# Nanobody design review: 8-oxo-dGTP diphosphatase

The target is 8-oxo-dGTP diphosphatase: MVLVVAAALYDQQGRVLLAQRPEGKSMAGLWEFPGGKVEAGETPEQALVRELEEELGIRVDENSLKPITFASFGYPDFHLLMPLFGCECWEGDLHPREGQSFAWVSPQDLHTYPAPAADIPLFDVLSGKTSDSE

The starting nanobody, numbered sequentially along its chain: EVQLVESGGGVVQPGGSLRLSCAASGFTLSEYDTYWYRQAAGIERELIASIDPRGYRWYVDSVKGRFTISRDNSENTMYLQMNSLRAEDTGLYYCAAGIPVLANSGLDKEYWGQGTLVTVSS

This is the structural model for those sequences.
Amino acid sequence: MVLVVAAALYDQQGRVLLAQRPEGKSMAGLWEFPGGKVEAGETPEQALVRELEEELGIRVDENSLKPITFASFGYPDFHLLMPLFGCECWEGDLHPREGQSFAWVSPQDLHTYPAPAADIPLFDVLSGKTSDSE
Amino acid sequence: EVQLVESGGGVVQPGGSLRLSCAASGFTLSEYDTYWYRQAAGIERELIASIDPRGYRWYVDSVKGRFTISRDNSENTMYLQMNSLRAEDTGLYYCAAGIPVLANSGLDKEYWGQGTLVTVSS
């Protein structure tokens, strides 16, 4: 079991932030929620606060994070559990610190972005749409 | 030994069709997210289509309606059916398979083919 946390960062218009993997990174061109692996000794919220600062340069109060849903997805060598937390406020200027591109995406448009398989169920919940599987 | 091997590229006239194949060995392709990328001369590689283990498909707008990604699990092979080909579809086509969890997770795994050339010319 591998625990990875992700954030739905909302702007004032209700759009969520997706980050695109840059050229030179694994599977470049995919869009995903910011986040990362929960490390030893961290709570999920602590891990997410750390990852948001590392990736985006923002500071978030862990008590302001609101659970939305989770993805549960099996891979050949491990099972992924990925909680998605909502985040509506932060301090600092949100900016890419790892070469990624950003898009502020209305939830109804999430499925137009190419994303890892584990993110698609999260898109389903946020958009209220069922993914086009099969 | 893990391999992805593309085939089916060639020269075709505008409006024509090609079917690309991506045969996997050393792993089970249907357990991975799978992709087609293409690269025209002097341009960055572009993700154009994907299919995941559940059969969820995505296409970039420029190929939607003309290209179809599919997978034959019994043959451990992914396909890209390309119809109504245009000059701008010319390029080197790569297949890829991976486990893209999050870019910074350290859990990513990826395999790439060497590419197959598609030339659309009159």

All structures and binding effects described here come from computation, not measurement.

## CDR3 and the neighboring loops

Trial 1 changes the binder by Tyr32Val + Asp33Leu + Tyr56Ile + Leu102His. The old residues meet, respectively, target Pro76; Ala117; His111, Ile120 and Ser131; and strand residues including Val4 and Gly35. The predicted outcome is a steep decline in binding. Val32 loses contact, and the hydrogen bonds to the target backbone at Ala117 and His111 disappear, although His102 gains one at target Phe33. Aliphatic side chains cannot replace the lost bonds, which may contribute.

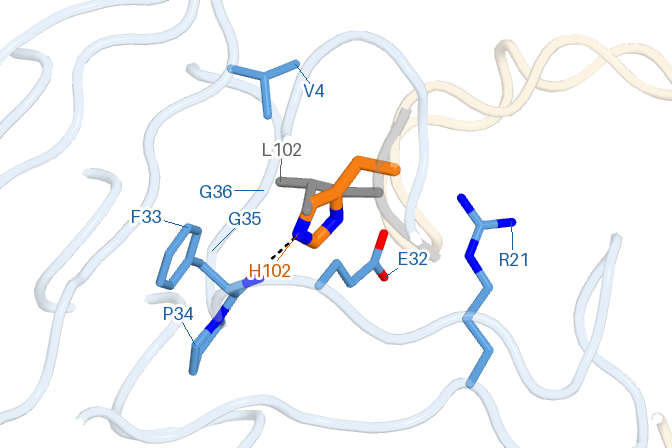
Leu102His, with the old side chain gray, the new one orange, and target residues including Val4, Glu32, Phe33 and Gly35 blue. These views use one predicted model apiece and draw its polar contacts as dashes; the text goes by what most predictions agree on, which may be fewer bonds.

Trial 2 is Asp33Glu + Ala103Leu + Ser105Thr. Asp33 bonds to target Ala117, Ala103 meets target Arg21 and Glu32, and Ser105 grazes target Lys37. This yields a binder expected to grip more firmly, and it becomes the parent sequence for subsequent mutations. Glu33 keeps its bond and adds target Pro116, Leu103 reaches target Lys25, and Thr105 meets target Gly36. The larger side chains may fill space better, though none can be credited individually.

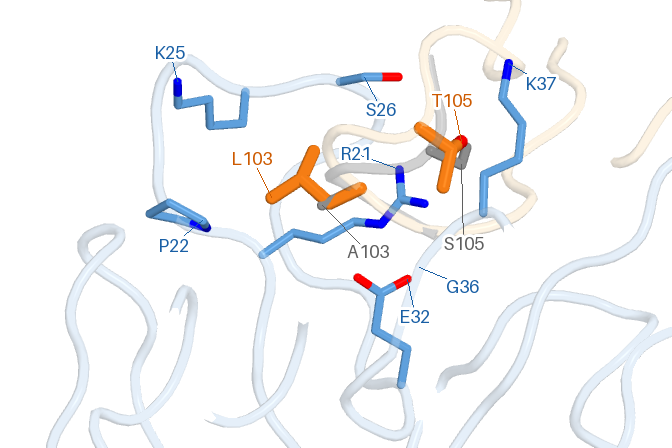
Ala103Leu + Ser105Thr beside target Arg21, Lys25, Gly36 and Lys37.

Trial 3 introduces Glu31Tyr + Trp58Ile + Ile99Arg + Asp108Gln. Glu31 brushes target Pro76, Trp58 bonds to the backbone of target Thr112, Ile99 lies against target Tyr75 and Pro76, and Asp108 pairs with target Arg21. The combination is predicted to be highly detrimental to binding. The complex cannot be modelled reliably, so there are no new contacts to explain the result.

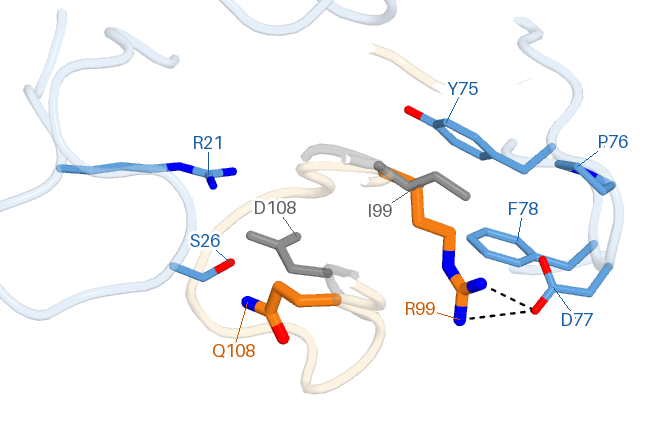
Ile99Arg + Asp108Gln with target Arg21, Ser26, Tyr75 and Pro76.

Trial 4 makes Leu103Ala + Asn104Ser + Glu110Asp. Leu103 rests against target Arg21 and Lys25, Asn104 bonds to target Glu98, and Glu110 meets target Ser26 and Met27. The computed outcome is a loss of binding. Ser104 bonds to target Gly35 and Glu55 instead, and Asp110 takes over binder Asp108's bond to target Ser26. Ala103 no longer reaches target Lys25, a plausible cost.

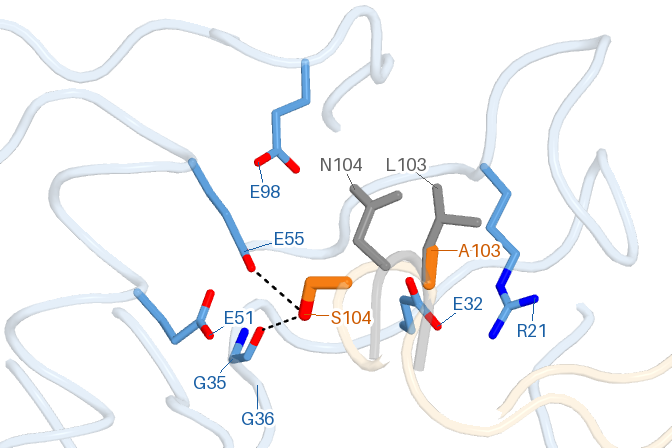
Leu103Ala + Asn104Ser among target Arg21, Gly35, Glu55 and Glu98.

## Along the CDR3 loop

Trial 5 assesses Pro100Ala, at a proline touching target Met27, Leu30 and Pro116. The binder is predicted to outperform the parent sequence, and the mutation is kept. Ala100 gives up target Leu30, while binder Trp58 gains target Tyr113 and binder Leu102 regains target Glu32. A smaller, less constrained residue may let the loop settle better.

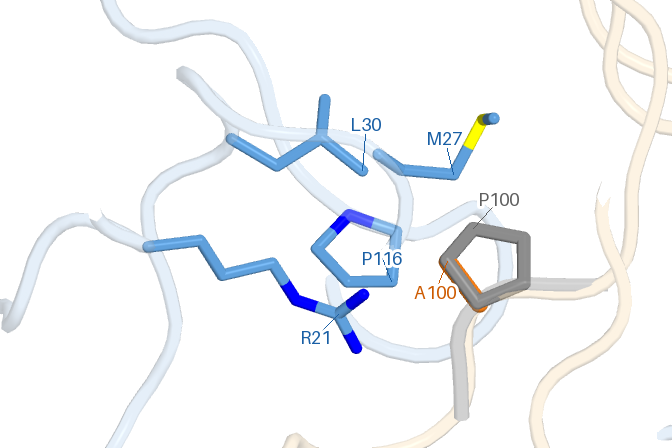
Pro100Ala near target Met27, Leu30 and Pro116.

Trial 6 makes one change, Gly106Asp, where the glycine has no lasting target contact. Predicted binding is essentially unchanged, and the glycine stays. Asp106 finds no steady partner either, although binder Leu107 now touches target Lys37. The position seems to tolerate a charge without profiting from it here.

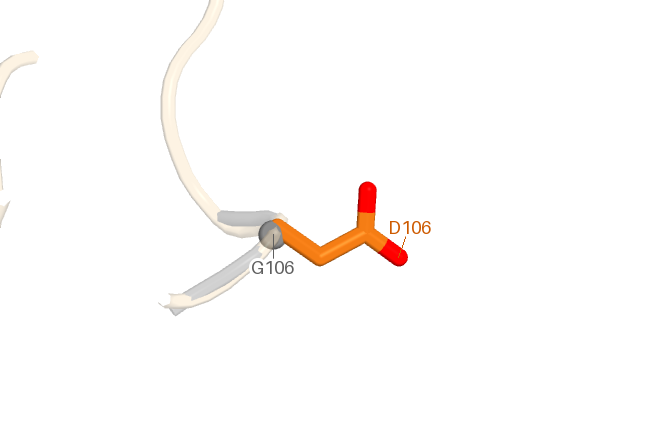
Gly106Asp, with no target residue near enough to be drawn.

Trial 7 combines Glu33Asp + Leu103Glu + Glu110Asp. The old residues touch, respectively, target Pro116 and Ala117; Arg21, Lys25 and Glu32; and Ser26 and Met27. The resulting binder is modelled to grip far less firmly than the parent sequence. Glu103 forms a salt bridge with target Lys25 but sits near target Glu98, where repulsion may outweigh the gain. The shorter aspartates also lose the contact with target Pro116 and the bond to the backbone of target Met27.

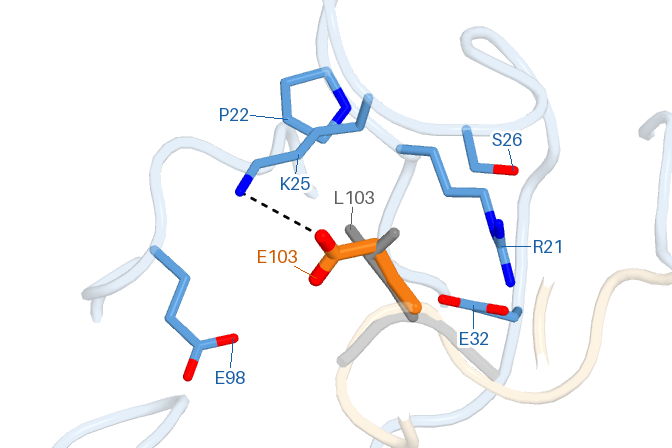
Leu103Glu with target Arg21, Lys25, Glu32 and Glu98.

Trial 8 applies Glu31Tyr + Ala100Val + Val101Leu + Asn104Glu. Glu31 skims target Pro76, Ala100 touches target Met27 and Pro116, Val101 meets target Tyr75, Phe78 and Leu80, and Asn104 bonds to target Glu98. The set is predicted to harm binding severely. Tyr31 settles against target Pro76, Val100 adds target Leu30, Leu101 keeps its hydrophobic neighbors, and Glu104 switches to a salt bridge with target Lys25. These contacts do not readily explain the drop. Crowding, or an acid near the target's glutamates, could contribute.

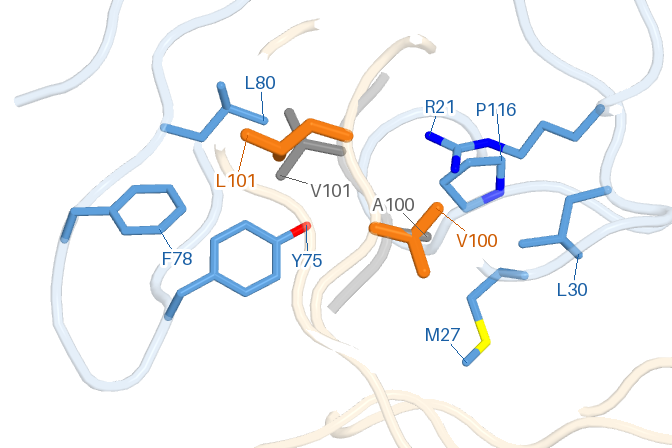
Ala100Val + Val101Leu beside target Met27, Leu30, Tyr75, Phe78 and Leu80.

## Around the target's Ser26 and Ala117

Trial 9 is Asp52Asn + Gly98Ala + Gly106Asp + Asp108Asn. Asp52 touches target Ala117, neither glycine has a stable partner, and Asp108 engages target Arg21 and Ser26. The outcome is a predicted gain in binding, and all four mutations enter the parent sequence. Asn52 keeps its contact, Ala98 meets target Met27, and Asp106 now forms a salt bridge with target Lys37. Asn108 leaves target Ser26 and holds target Arg21 by a hydrogen bond instead of a salt bridge. Since Gly106Asp alone is neutral, any benefit from it probably depends on the accompanying mutations.

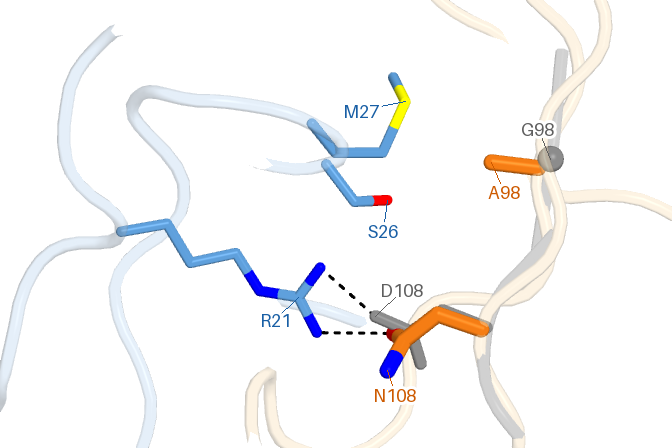
Gly98Ala + Asp108Asn with target Arg21, Ser26 and Met27.

Trial 10 assesses Glu33Asp + Thr34Gln + Glu110Asp. Glu33 spans target Pro116 and Ala117, Thr34 makes no consistent contact, and Glu110 spans target Ser26 and Met27. In the prediction, this binder underperforms the parent sequence. Gln34 finds no partner and Asp110 keeps the bond to target Ser26, but Asp33 loses target Pro116, and binder Leu102 loses its backbone bond to target Glu32. Shorter acids may fit less well.

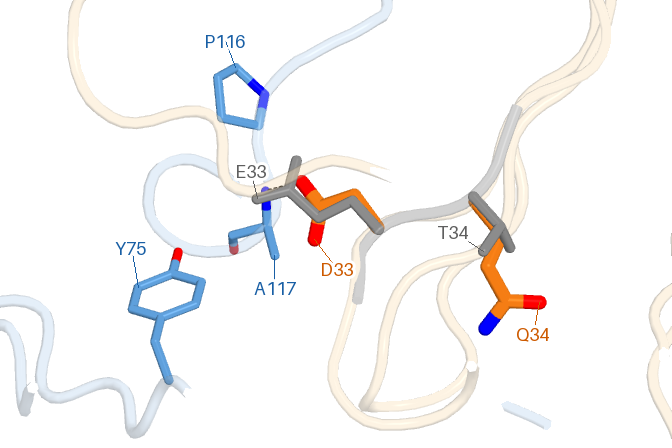
Glu33Asp + Thr34Gln near target Tyr75, Pro116 and Ala117.

Trial 11 makes Glu110Gln, at a residue that bonds to target Ser26 and touches target Met27. Computed binding shows no real change, so Glu110 remains. Gln110 merely rests against target Ser26, suggesting that neither the charge nor the hydrogen bond is essential.

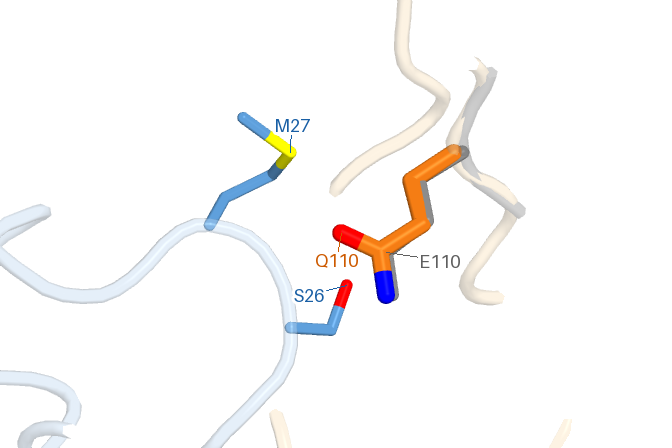
Glu110Gln beside target Ser26 and Met27.

## CDR2 and the target's C-terminal region

Trial 12 is Tyr56Trp. The tyrosine bonds to the backbone of target His111 and lies against target Ile120 and Ser131. The mutation yields a binder expected to grip about as firmly, and it is not kept. Trp56 still touches both of the latter residues and moves its hydrogen bond to target Ser131, apparently an even trade between aromatic donors.

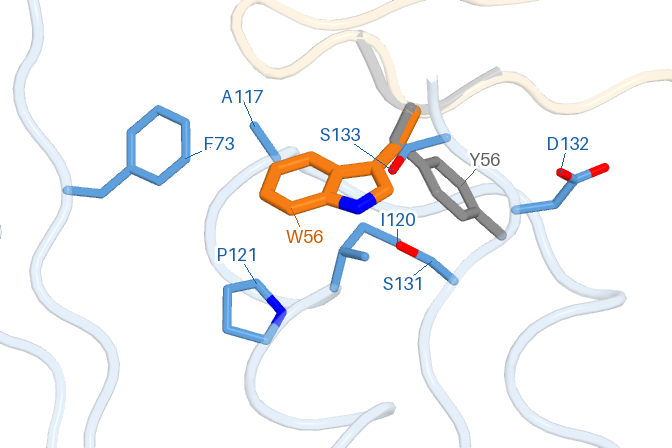
Tyr56Trp with target Phe73, Ile120, Pro121 and Ser131.

## The target's strands and adjoining loops

Trial 13 applies Leu102Phe where the leucine meets target Val4, Glu32, Pro34 and Gly35. It is predicted to be neutral for binding, and the leucine stays. Phe102 extends to target Ala6, Gly36 and Met82, while binder Glu110 loses its bond to target Ser26. There appears to be room for a ring, but no net reward.

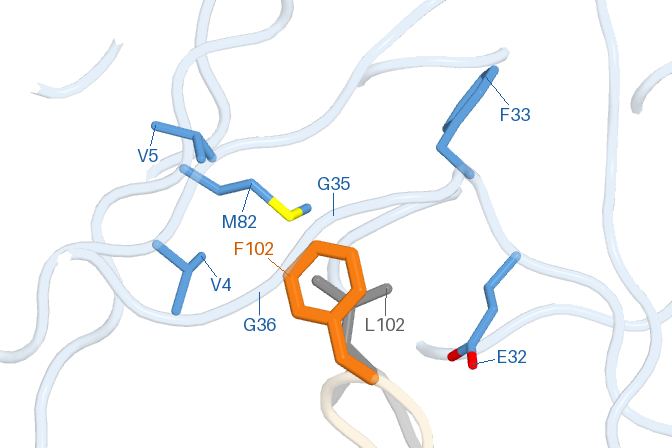
Leu102Phe among target Val4, Glu32, Gly35, Gly36 and Met82.

Trial 14 makes Glu33Asp + Ala100Pro + Asp106Gly. Glu33 and Ala100 both touch target Pro116, and Asp106 pairs with target Lys37. The modelled outcome is a loss of binding. Asp33 falls short of target Pro116, Pro100 adds target Leu30, and the salt bridge vanishes, as does binder Leu102's backbone bond to target Glu32. Given trial 5, the proline probably bears part of the cost.

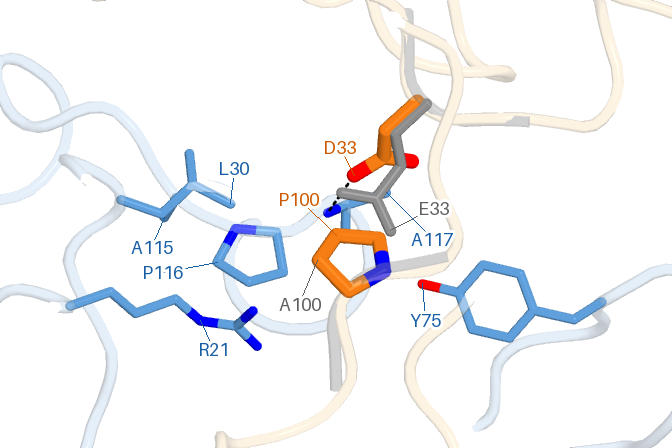
Glu33Asp + Ala100Pro near target Leu30, Pro116 and Ala117.

Trial 15 assesses Arg54Gln + Ala98Tyr + Leu103Tyr. Arg54 bonds to the backbone of target Ser72, Ala98 touches target Met27, and Leu103 lies against target Arg21, Pro22, Lys25 and Ser26. The binder is predicted to fall far below the parent sequence. Gln54 loses the bond, and Tyr103 leaves target Lys25 and Ser26 to bond with target Glu98. Tyr98 covers target Met27 and Leu30 while binder Tyr35 and Tyr37 lose that methionine, which suggests crowding.

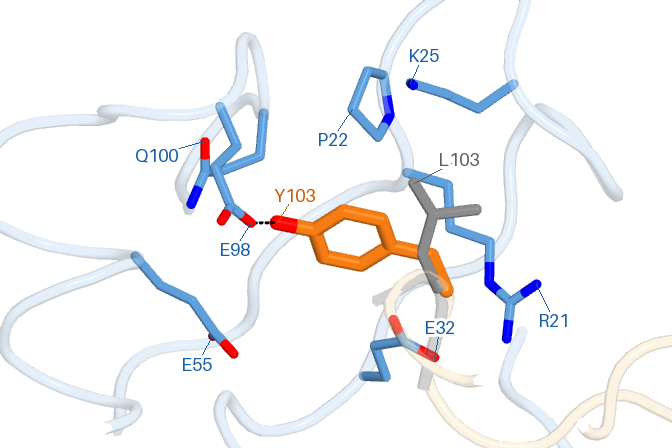
Leu103Tyr with target Arg21, Pro22, Lys25 and Glu98.

## The whole interface

The best design comes from trial 9 and is predicted to bind far better than the start, with a confidently modelled interface. It carries Asp33Glu + Asp52Asn + Gly98Ala + Pro100Ala + Ala103Leu + Ser105Thr + Gly106Asp + Asp108Asn.

Its sequence is: EVQLVESGGGVVQPGGSLRLSCAASGFTLSEYETYWYRQAAGIERELIASINPRGYRWYVDSVKGRFTISRDNSENTMYLQMNSLRAEDTGLYYCAAAIAVLLNTDLNKEYWGQGTLVTVSS

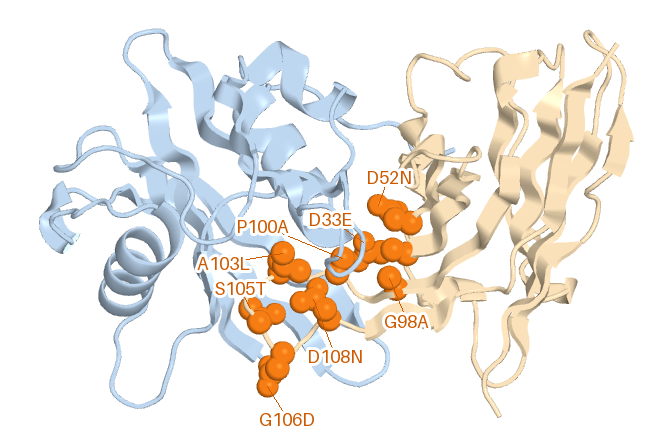
The final complex, with the target pale blue, the binder pale orange, and side chains that differ from the start as orange spheres.

The predictions favor a binder whose CDR3 carries much of the interface, with alanine at 98 and 100, leucine or phenylalanine at 102, and leucine at 103. Its polar contacts come from a neutral Asn104 near the target's glutamates, Asp106 facing target Lys37, Asn108 facing target Arg21, and glutamate or glutamine at 110. Outside CDR3, they favor Glu33 reaching target Pro116 and Ala117, and aromatic hydrogen-bond donors at binder positions 56 and 58. Only Pro100Ala shows a benefit in isolation.

The predictions disfavor proline at binder position 100 and, on the weaker evidence of combined mutations, bulk at 98 or 100, glutamate at 103 or 104, aspartate at 33 or 110, and aliphatic replacements for side chains that bond to the target backbone.